Antibody Fv edits against a winged helix-turn-helix regulator

The target is a winged helix-turn-helix transcriptional regulator from Cytophagales, possibly one domain of it: MVYNACGQKEVTTLHHDLPNYMECPAEPILKLISGKWKPQILYLASKGTLRFNSLLRQLPGSNKQSVSAALRELEDAQVLSKKVVQEKPLHIEYTITEKGQSMLSIFRLASSFA

The starting Fv, numbered sequentially along each chain, is: VH: EVQLQQSGAELVRPGASVKLSCTASGFTIRDYYLHWVKQRPEQGLEWIGRIYPRLGSIRYAPKFQDKATITADTSSNTAYLQLSSLTSEDTAVYYCTREGSKNQMHFAYWGQGTTLTVSS VL: DIQMTQTTSSLSASLGDRVTISCRASQDIYDELNWYQQKPDGTVKLLIYYASNLASGVPSRFSGSGSGTDYSLTISNLEQEDIATYFCQQSIIEPETFGGGTKVEIK

Structure prediction before any mutation:
């Protein structure tokens, strides 16, 4: 079996069906890794457990909304793991997953082309 | 313009299941968080759960974990809420909502609501 | 879960009045507080997000304030179209939760 550049199985078919390259299975990953603050957050998470407020201090020019959105997407993608340590006062920690560690290799490779 | 068009009112018997729909126009549901909210006249507003279709991420409030199933079909630009084992407690208006722009976590757009009545 | 409390369930006011609606969270929600307006026909609109930011298209007579656990929505000059029920909602942690609502009526 042959796979195209998007990791989809190529089908030698009798029907003319143009692949929808706009729906490539890699697209969600590409959009994830290109999002604002996400590479920086992943790098910091690889060095230890993150807390939201300390992360804001480590990301000059960031704000609560953009960092919160990035953290939620990284959790939803299973790249970070979220733990509610305490509810009163609210204390949330984030740790990098094995998937997240693998994604750091993608960022390092991309940096080699800069 | 952003619009969320919900399916029409439903009258169903206890024990049945129902699937409510929310069709979006003016945006692609793949790229946004979509939420479902329940409203009973005397109970106020309750968050049921949400879906992020780009990543296939679905979360539910614990109260609805065994009651609700949220899905989305990006080809029809439609989100769905399925409710199972219906009881009179499920009689309510159900809203679908979309968050604002990418960095906003509030319910900026609301569908018109779907009235579900569970009656024998 | 974070409990949101609106102790006033309904209030009556005259046209032109300044109306203030209160909302209390069971714990600090770090300004992750939103306000919604539900008209009698069931139509719901976002008014205020992140405690004090006015949503697009919302008249400037609406404003939000507060911090920590105590938040308020103010209508500076009540108009006929402001007859509605107003809900606060926290968005800091799932499950997101709403206050019980405050119904505003004209005398």
């Amino acid at each position: 079996m042959v796979y195209n550049a998007c990791g989809q199985k190529e089908v030698t078919t009798l029907h003319h069906d143009l692949p929808n390259y706009m729906e490539c299975p890699a697209e969600p990953i590409l959009k994830l890794i290109s999002g604002k603050w996400k590479p920086q957050i992943l790098y910091l998470a690889s060095k230890g457990t993150l807390r939201f407020n300390s992360l804001l201090r480590q990301l000059p020019g960031s704000n609560k909304q953009s960092v919160s959105a990035a953290l939620r997407e990284l959790e939803d993608a299973q790249v970070l793991s979220k733990k509610v340590v305490q509810e009163k006062p609210l204390h949330i920690e984030y740790t990098i997953t094995e998937k997240g560690q693998s994604m750091l290799s993608i960022f390092r490779l991309a940096s080699s082309f800069a | 313009e952003v619009q969320l068009q919900q399916s029409g009112a439903e009258l169903v018997r206890p024990g049945a299941s129902v699937k409510l729909s929310c069709t979006a126009s003016g945006f692609t549901i793949r790229d946004y968080y979509l939420h479902w909210v329940k409203q009973r006249p005397e109970q106020g507003l309750e968050w049921i759960g949400r879906i992020y279709p780009r990543l296939g991420s679905i979360r539910y409030a614990p109260k609805f974990q065994d009651k609700a199933t949220i899905t989305a079909d990006t080809s029809s630009n439609t989100a769905y809420l399925q409710l199972s084992s219906l009881t009179s407690e499920d009689t309510a208006v159900y809203y679908c909502t979309r968050e604002g722009s990418k960095n906003q976590m509030h319910f900026a757009y609301w569908g018109q609501g779907t009235t579900l009545t569970v009656s024998s | 879960d974070i409990q949101m409390t609106q102790t006033t369930s309904s209030l009556s006011a005259s046209l032109g009045d300044r109306v203030t609606i209160s909302c209390r969270a069971s714990q600090d929600i770090y300004d992750e507080l939103n306000w919604y307006q539900q008209k009698p026909d069931g139509t719901v609109k976002l008014l205020i997000y992140y405690a004090s930011n006015l949503a697009s298209g919302v008249p400037s007579r609406f404003s939000g304030s507060g911090s920590g656990t105590d938040y308020s929505l103010t209508i500076s000059n009540l108009e006929q179209e402001d007859i509605a029920t107003y809900f606060c909602q926290q968005s800091i942690i799932e499950p997101e939760t709403f206050g019980g609502g405050t119904k505003v009526e004209i005398k």

Every structure and outcome here is a computed prediction, not a laboratory measurement.

1. The predicted effect of VL p.Glu32Ile on binding is positive. In CDR-L1, Glu32 only grazes target Ser68, and Ile32 grazes both Ser68 and Lys64. Shedding a charge with no partner may help, although such light contacts explain little. Nearby, VL Tyr30 trades a backbone hydrogen bond to target Lys64 for packing against target Phe52. This candidate becomes the incumbent.

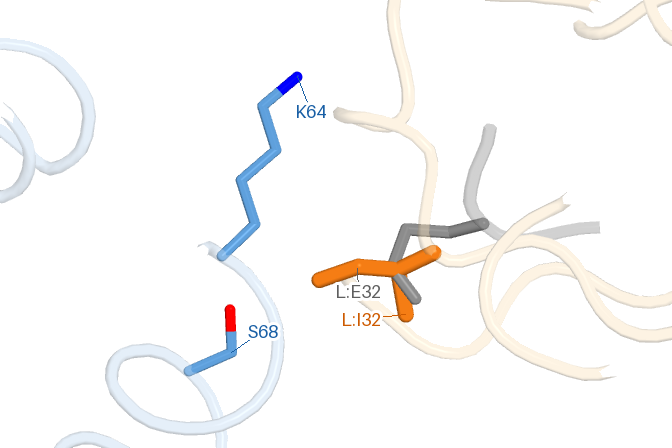
VL p.Glu32Ile beside target Lys64 and Ser68, with the old side chain gray, the new one orange and target residues blue. Here and below, any dashes link polar atoms that lie close in one sampled model; the discussion ignores those that don't recur across predictions.

2. The VH p.Ser57Glu variant's predicted affinity sinks far below the incumbent's. Ser57, in CDR-H2, rests against target Asp76 and hydrogen-bonds to it, whereas the variant cannot be placed with confidence. A longer, negative side chain probably crowds and repels that aspartate. Ser57 stays.

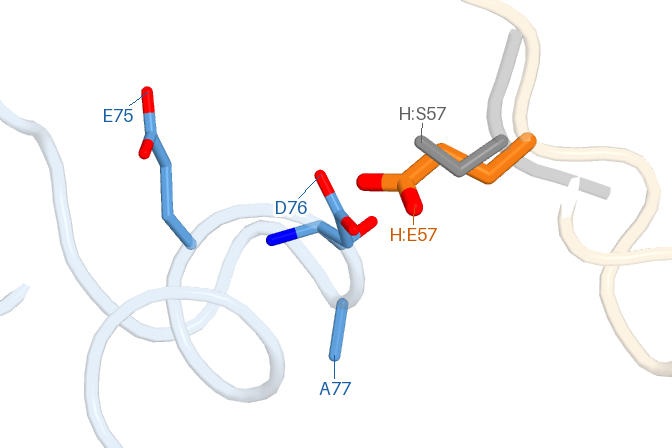
VH p.Ser57Glu, laid onto the incumbent's pose, with target Glu75, Asp76 and Ala77.

3. Incorporating VH p.Tyr33Phe is expected to reduce affinity sharply. Tyr33, in CDR-H1, lies against target Arg72 and Asp76 and hydrogen-bonds to the latter. With phenylalanine, no reliable binding pose emerges. Only the hydroxyl is removed, so its bond to Asp76 appears central. The edit is dropped.

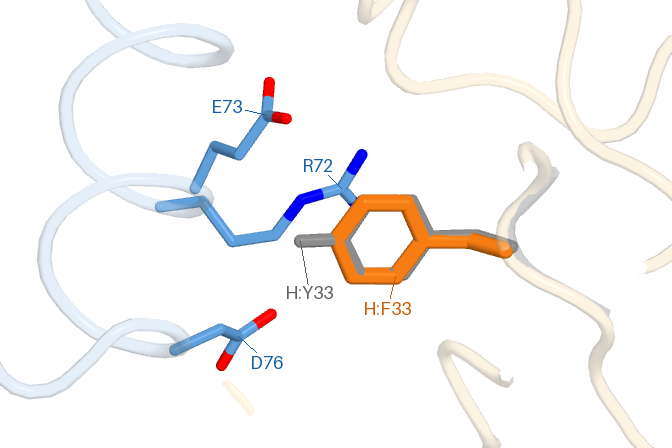
VH p.Tyr33Phe, laid onto the incumbent's pose, with target Arg72, Glu73 and Asp76.

4. The modelled effect of VL p.Ile92Leu on binding is neutral. Both isomers merely brush target Ser68 from CDR-L3, so little changes locally. Elsewhere, VH Arg30 loses its salt bridge to target Glu27 at no evident cost. The incumbent stands.

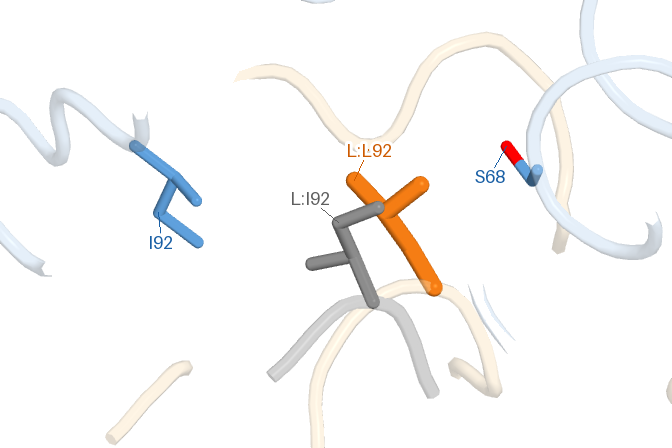
VL p.Ile92Leu with target Ser68 and Ile92.

5. With VH p.Arg30His, VL p.Ile32Gln and VL p.Tyr50Ser, predicted affinity stays about level with the incumbent's. In CDR-H1, histidine gives up Arg30's salt bridges to target Glu23 and Glu27. VL Gln32 makes fuller contact than isoleucine, against target Lys64 and Gln65, while Ser50 in CDR-L2 replaces ring packing on Gln65 with a hydrogen bond. Gains and losses may cancel, and none of the edits is kept.

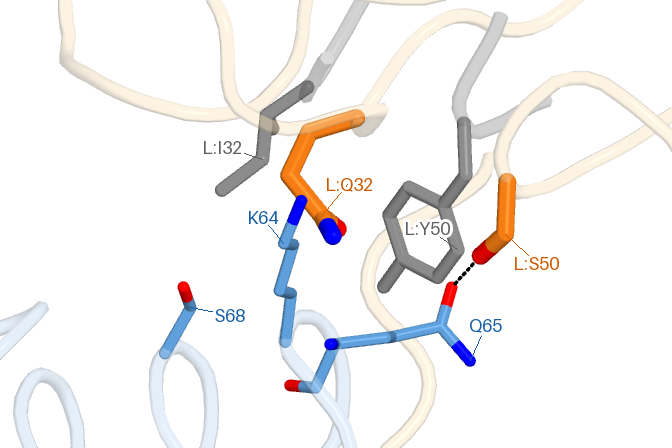
VL p.Ile32Gln and VL p.Tyr50Ser with target Lys64, Gln65 and Ser68.

6. Incorporating VH p.Tyr33Ile, VL p.Asp31Tyr and VL p.Tyr50Phe is predicted to reduce affinity greatly. The candidate has no dependable pose. It removes the VH Tyr33 hydroxyl that bonds to target Asp76 and the VL Asp31 charge that pairs with target Lys64, and alters the VL ring lying against target Gln65. Given candidate 3, losing Tyr33 could suffice, so the VL edits cannot be judged. All three are discarded.

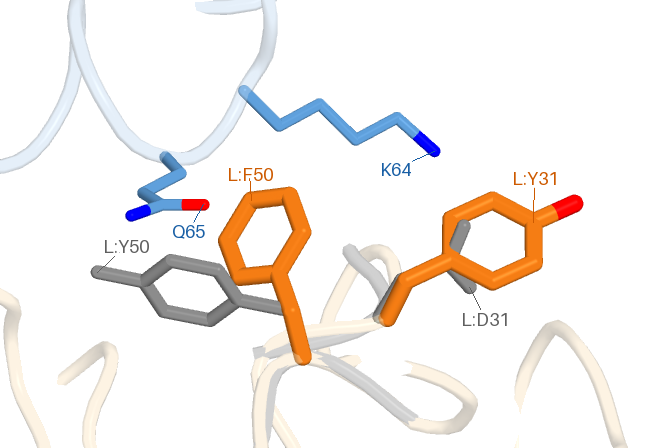
VL p.Asp31Tyr and VL p.Tyr50Phe, laid onto the incumbent's pose, with target Lys64 and Gln65.

7. The computed effect of VH p.Tyr52Leu on binding is neutral. Tyr52, in CDR-H2, packs against and hydrogen-bonds to target Glu73, while leucine makes no lasting contact. VH Arg54 may compensate, since it now pairs with Glu73 and no longer sits near the like charge of target Lys31. The incumbent keeps Tyr52.

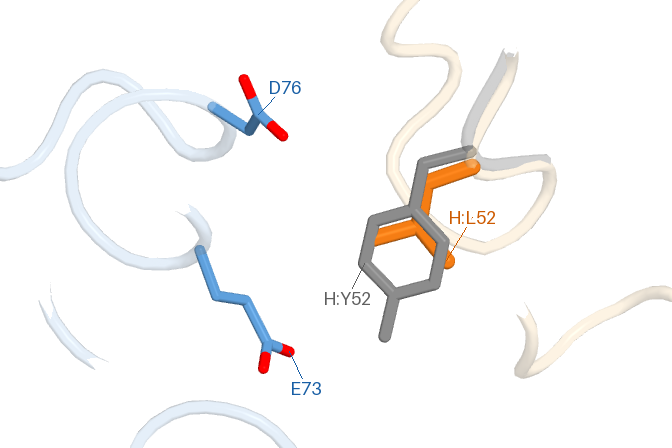
VH p.Tyr52Leu with target Glu73 and Asp76.

8. The VL p.Tyr30Glu variant's predicted affinity rises above the incumbent's. Tyr30, in CDR-L1, contacts target Phe52, Asn53 and Leu90, with a hydrogen bond to the Leu90 backbone. Glutamate instead lies against target Lys64 and forms a salt bridge, while VH Gln104 and His106 gain hydrogen bonds to target Gln65. Matching the lysine's charge seems worth more than the ring's contacts. This is the new incumbent.

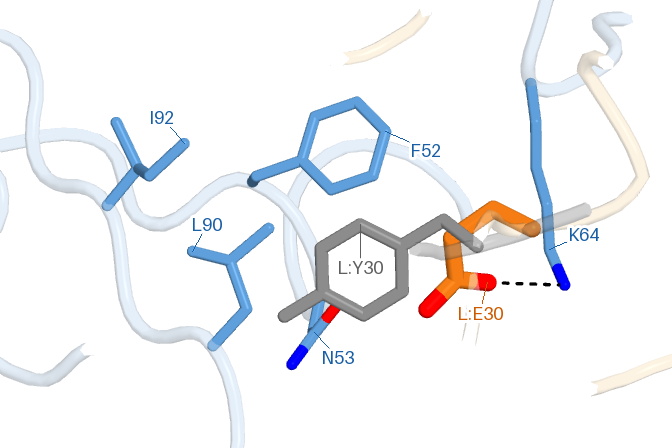
VL p.Tyr30Glu with target Phe52, Asn53, Lys64, Leu90 and Ile92.

9. Incorporating VH p.Asn103Asp is expected to leave affinity essentially unchanged. This CDR-H3 residue's backbone hydrogen bond moves from target Arg72 to Gln65, and the new charge finds no salt bridge. Three other hydrogen bonds around target Lys64 and Gln65 disappear, suggesting that these contacts rearrange cheaply. Asn103 stays.

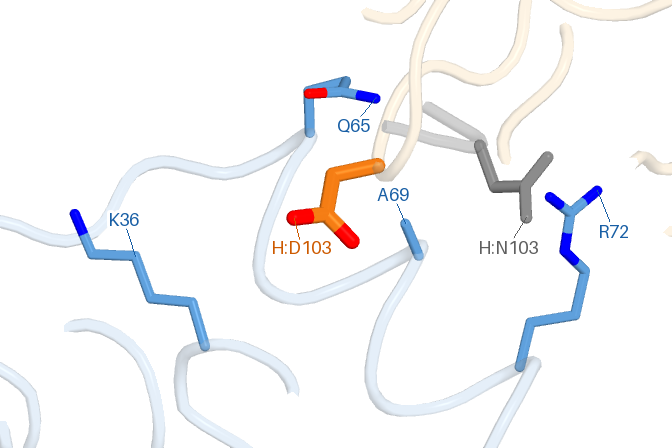
VH p.Asn103Asp with target Lys36, Gln65, Ala69 and Arg72.

10. The predicted effect of VH p.Leu55His on binding is strongly negative. Leu55, in CDR-H2, covers target Asp76 and Ala77. Histidine keeps Ala77 but shifts from Asp76 to Glu73, without a hydrogen bond. VH Arg30 and Arg54 also lose their salt bridges to target Glu27. Lost packing against Asp76 may contribute, and new contacts from VH Asn103 do not offset the losses. The edit is set aside.

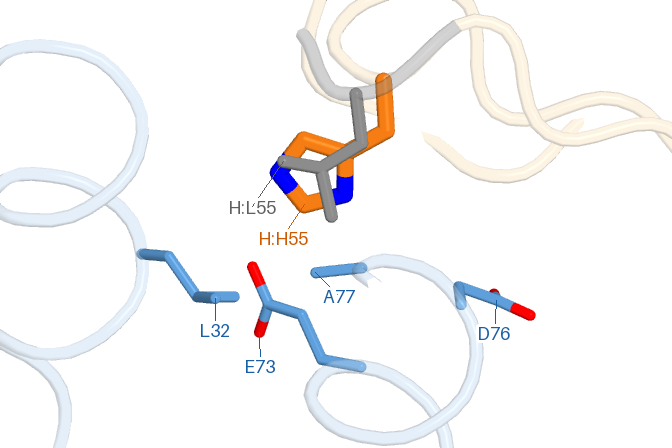
VH p.Leu55His with target Leu32, Glu73, Asp76 and Ala77.

11. With VH p.Leu55Tyr, VH p.Phe107Met and VL p.Ile92Phe, modelled affinity climbs above the incumbent's. VH Tyr55 retains leucine's contacts with target Asp76 and Ala77, extends to Pro28 and Glu73, and hydrogen-bonds to Glu73. VL Phe92 reaches target Phe52, where isoleucine had no persistent contact. VH position 107, in CDR-H3, has no stable target contact in either form. Both new rings plausibly add useful packing, but their shares cannot be separated. All three edits enter the incumbent.

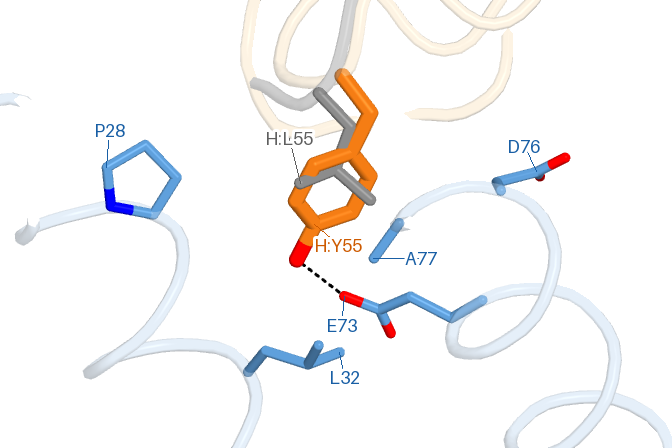
VH p.Leu55Tyr with target Pro28, Leu32, Glu73, Asp76 and Ala77.

12. Incorporating VH p.His106Tyr, VL p.Glu30Tyr and VL p.Ile93Val is predicted to reduce affinity steeply. In the incumbent, VH His106 skims target Gln65, VL Glu30 contacts target Phe52 and pairs with Lys64, and VL Ile93 rests on target Leu90. The candidate's placement is uncertain. Undoing the salt bridge from candidate 8 may hurt, as may extra bulk in CDR-H3, but neither is isolated. The incumbent is retained.

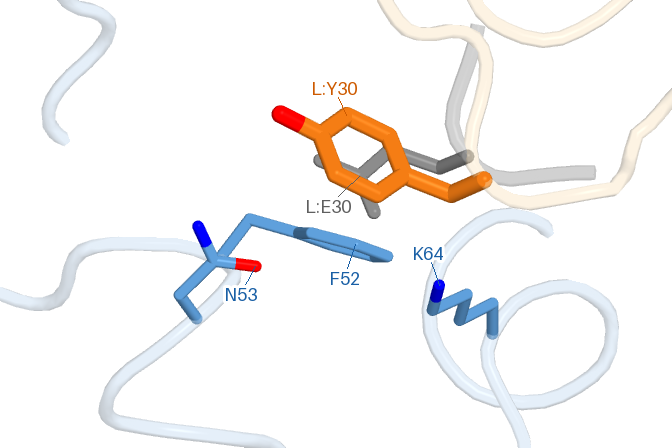
VL p.Glu30Tyr, laid onto the incumbent's pose, with target Phe52, Asn53 and Lys64.

13. The computed effect of VL p.Ile93Val alone is neutral. Valine, one carbon smaller, preserves the CDR-L3 contact with target Leu90. VL Gln27 gains contacts with target Glu87, Lys88 and Leu90, to no clear benefit. This points to the other two edits as the likelier trouble in candidate 12. Ile93 stays.

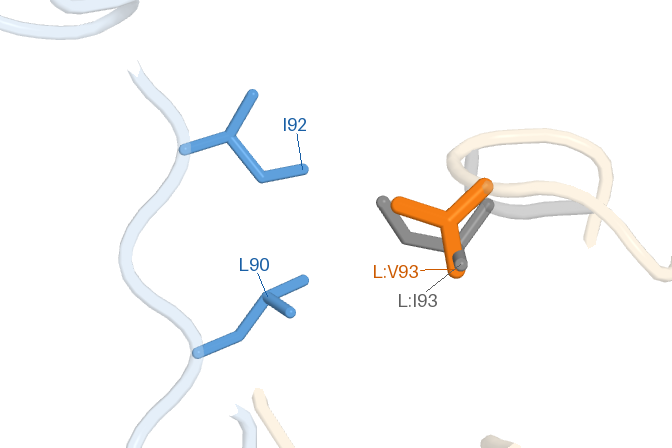
VL p.Ile93Val with target Leu90 and Ile92.

14. With VH p.Tyr33Phe, VH p.Tyr52Phe and VL p.Glu30Thr, predicted affinity falls far below the incumbent's. No trustworthy pose is found. The edits remove the hydroxyl that bonds to target Asp76, trim the ring beside target Glu73 and eliminate a charge paired with target Lys64. The first was severely damaging by itself in candidate 3, so little can be inferred about the others. None is adopted.

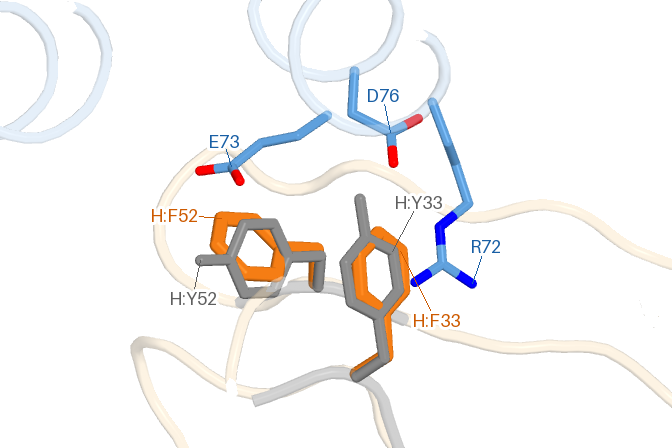
VH p.Tyr33Phe and VH p.Tyr52Phe, laid onto the incumbent's pose, with target Arg72, Glu73 and Asp76.

15. Incorporating VH p.Tyr55Arg, VL p.Gln27Arg and VL p.Tyr50Asp is expected to reduce affinity substantially. VH Arg55 forms a salt bridge with target Glu73 and keeps Ala77, but abandons Pro28 and Asp76. VL Arg27, in CDR-L1, exchanges a faint contact with target Leu90 for a salt bridge to Glu87. VL Asp50 keeps target Gln65 but loses Asn63 and Lys64, including a bond to the Lys64 backbone. VH Tyr33 also stops packing against Asp76, and VH Tyr52 against Glu73. Two new salt bridges apparently cannot replace so much aromatic contact, and the incumbent stands.

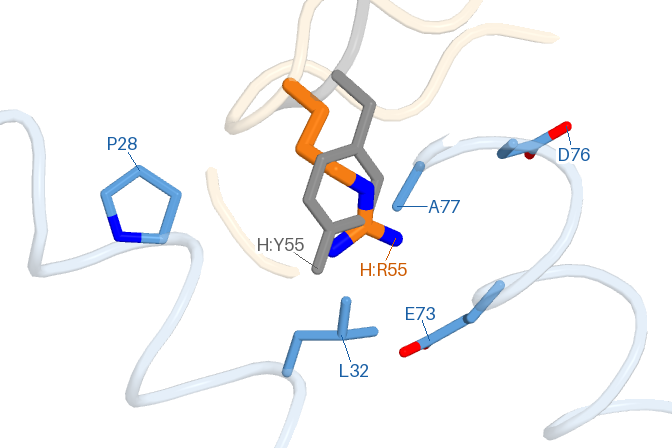
VH p.Tyr55Arg with target Pro28, Leu32, Glu73, Asp76 and Ala77.

16. The predicted effect of VH p.Arg54Tyr on binding is neutral. Both side chains pack against target Pro28 and Lys31 from CDR-H2. Tyrosine forfeits the salt bridge to target Glu27 but removes the positive charge beside Lys31, which now hydrogen-bonds to VH Tyr52. The trade appears even, and Arg54 stays.

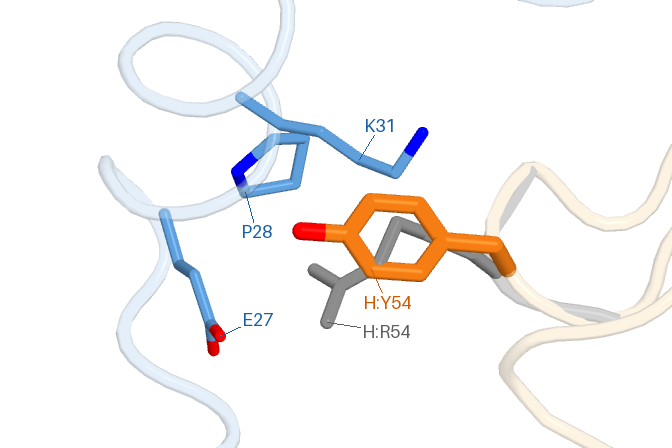
VH p.Arg54Tyr with target Glu27, Pro28 and Lys31.

The best design overall is candidate 11, carrying VH p.Leu55Tyr and p.Phe107Met with VL p.Tyr30Glu, p.Glu32Ile and p.Ile92Phe. Its interface is modelled with confidence, and it is predicted to bind far better than the start.

Its sequence is: VH: EVQLQQSGAELVRPGASVKLSCTASGFTIRDYYLHWVKQRPEQGLEWIGRIYPRYGSIRYAPKFQDKATITADTSSNTAYLQLSSLTSEDTAVYYCTREGSKNQMHMAYWGQGTTLTVSS VL: DIQMTQTTSSLSASLGDRVTISCRASQDIEDILNWYQQKPDGTVKLLIYYASNLASGVPSRFSGSGSGTDYSLTISNLEQEDIATYFCQQSFIEPETFGGGTKVEIK

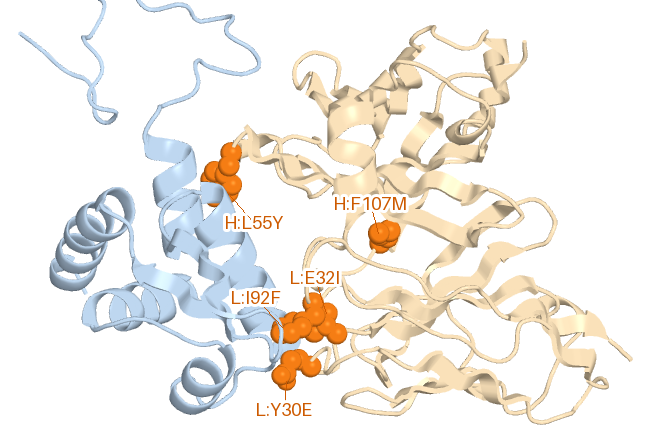
The whole final complex, with the target pale blue, the binder pale orange and side chains that differ from the start as orange spheres.

The predictions favor a binder anchored on the target helix bearing Arg72, Glu73 and Asp76. Asp76 is best served by the hydroxyls of VH Tyr33 and Ser57, with VH Arg50 and Arg59 supplying countercharge, while VH Glu99 pairs with Arg72. At VH 55, both favored residues, leucine and tyrosine, cover Asp76 and Ala77, and tyrosine also reaches Pro28 and Glu73.

On the VL side, the predictions favor acidic residues at 30 and 31 for target Lys64, and isoleucine over glutamate at 32. The best design also sets VL Phe92 against target Phe52 and VL Tyr50 along target Asn63 to Gln65, although neither ring's contribution is isolated. VH 52, 54 and 103 and VL 93 each tolerate the single substitution tried.

The changes to avoid are removing the VH Tyr33 hydroxyl, placing glutamate at VH 57 beside Asp76, and using histidine at VH 55. Trading broad aromatic packing for extra salt bridges also appears unfavorable.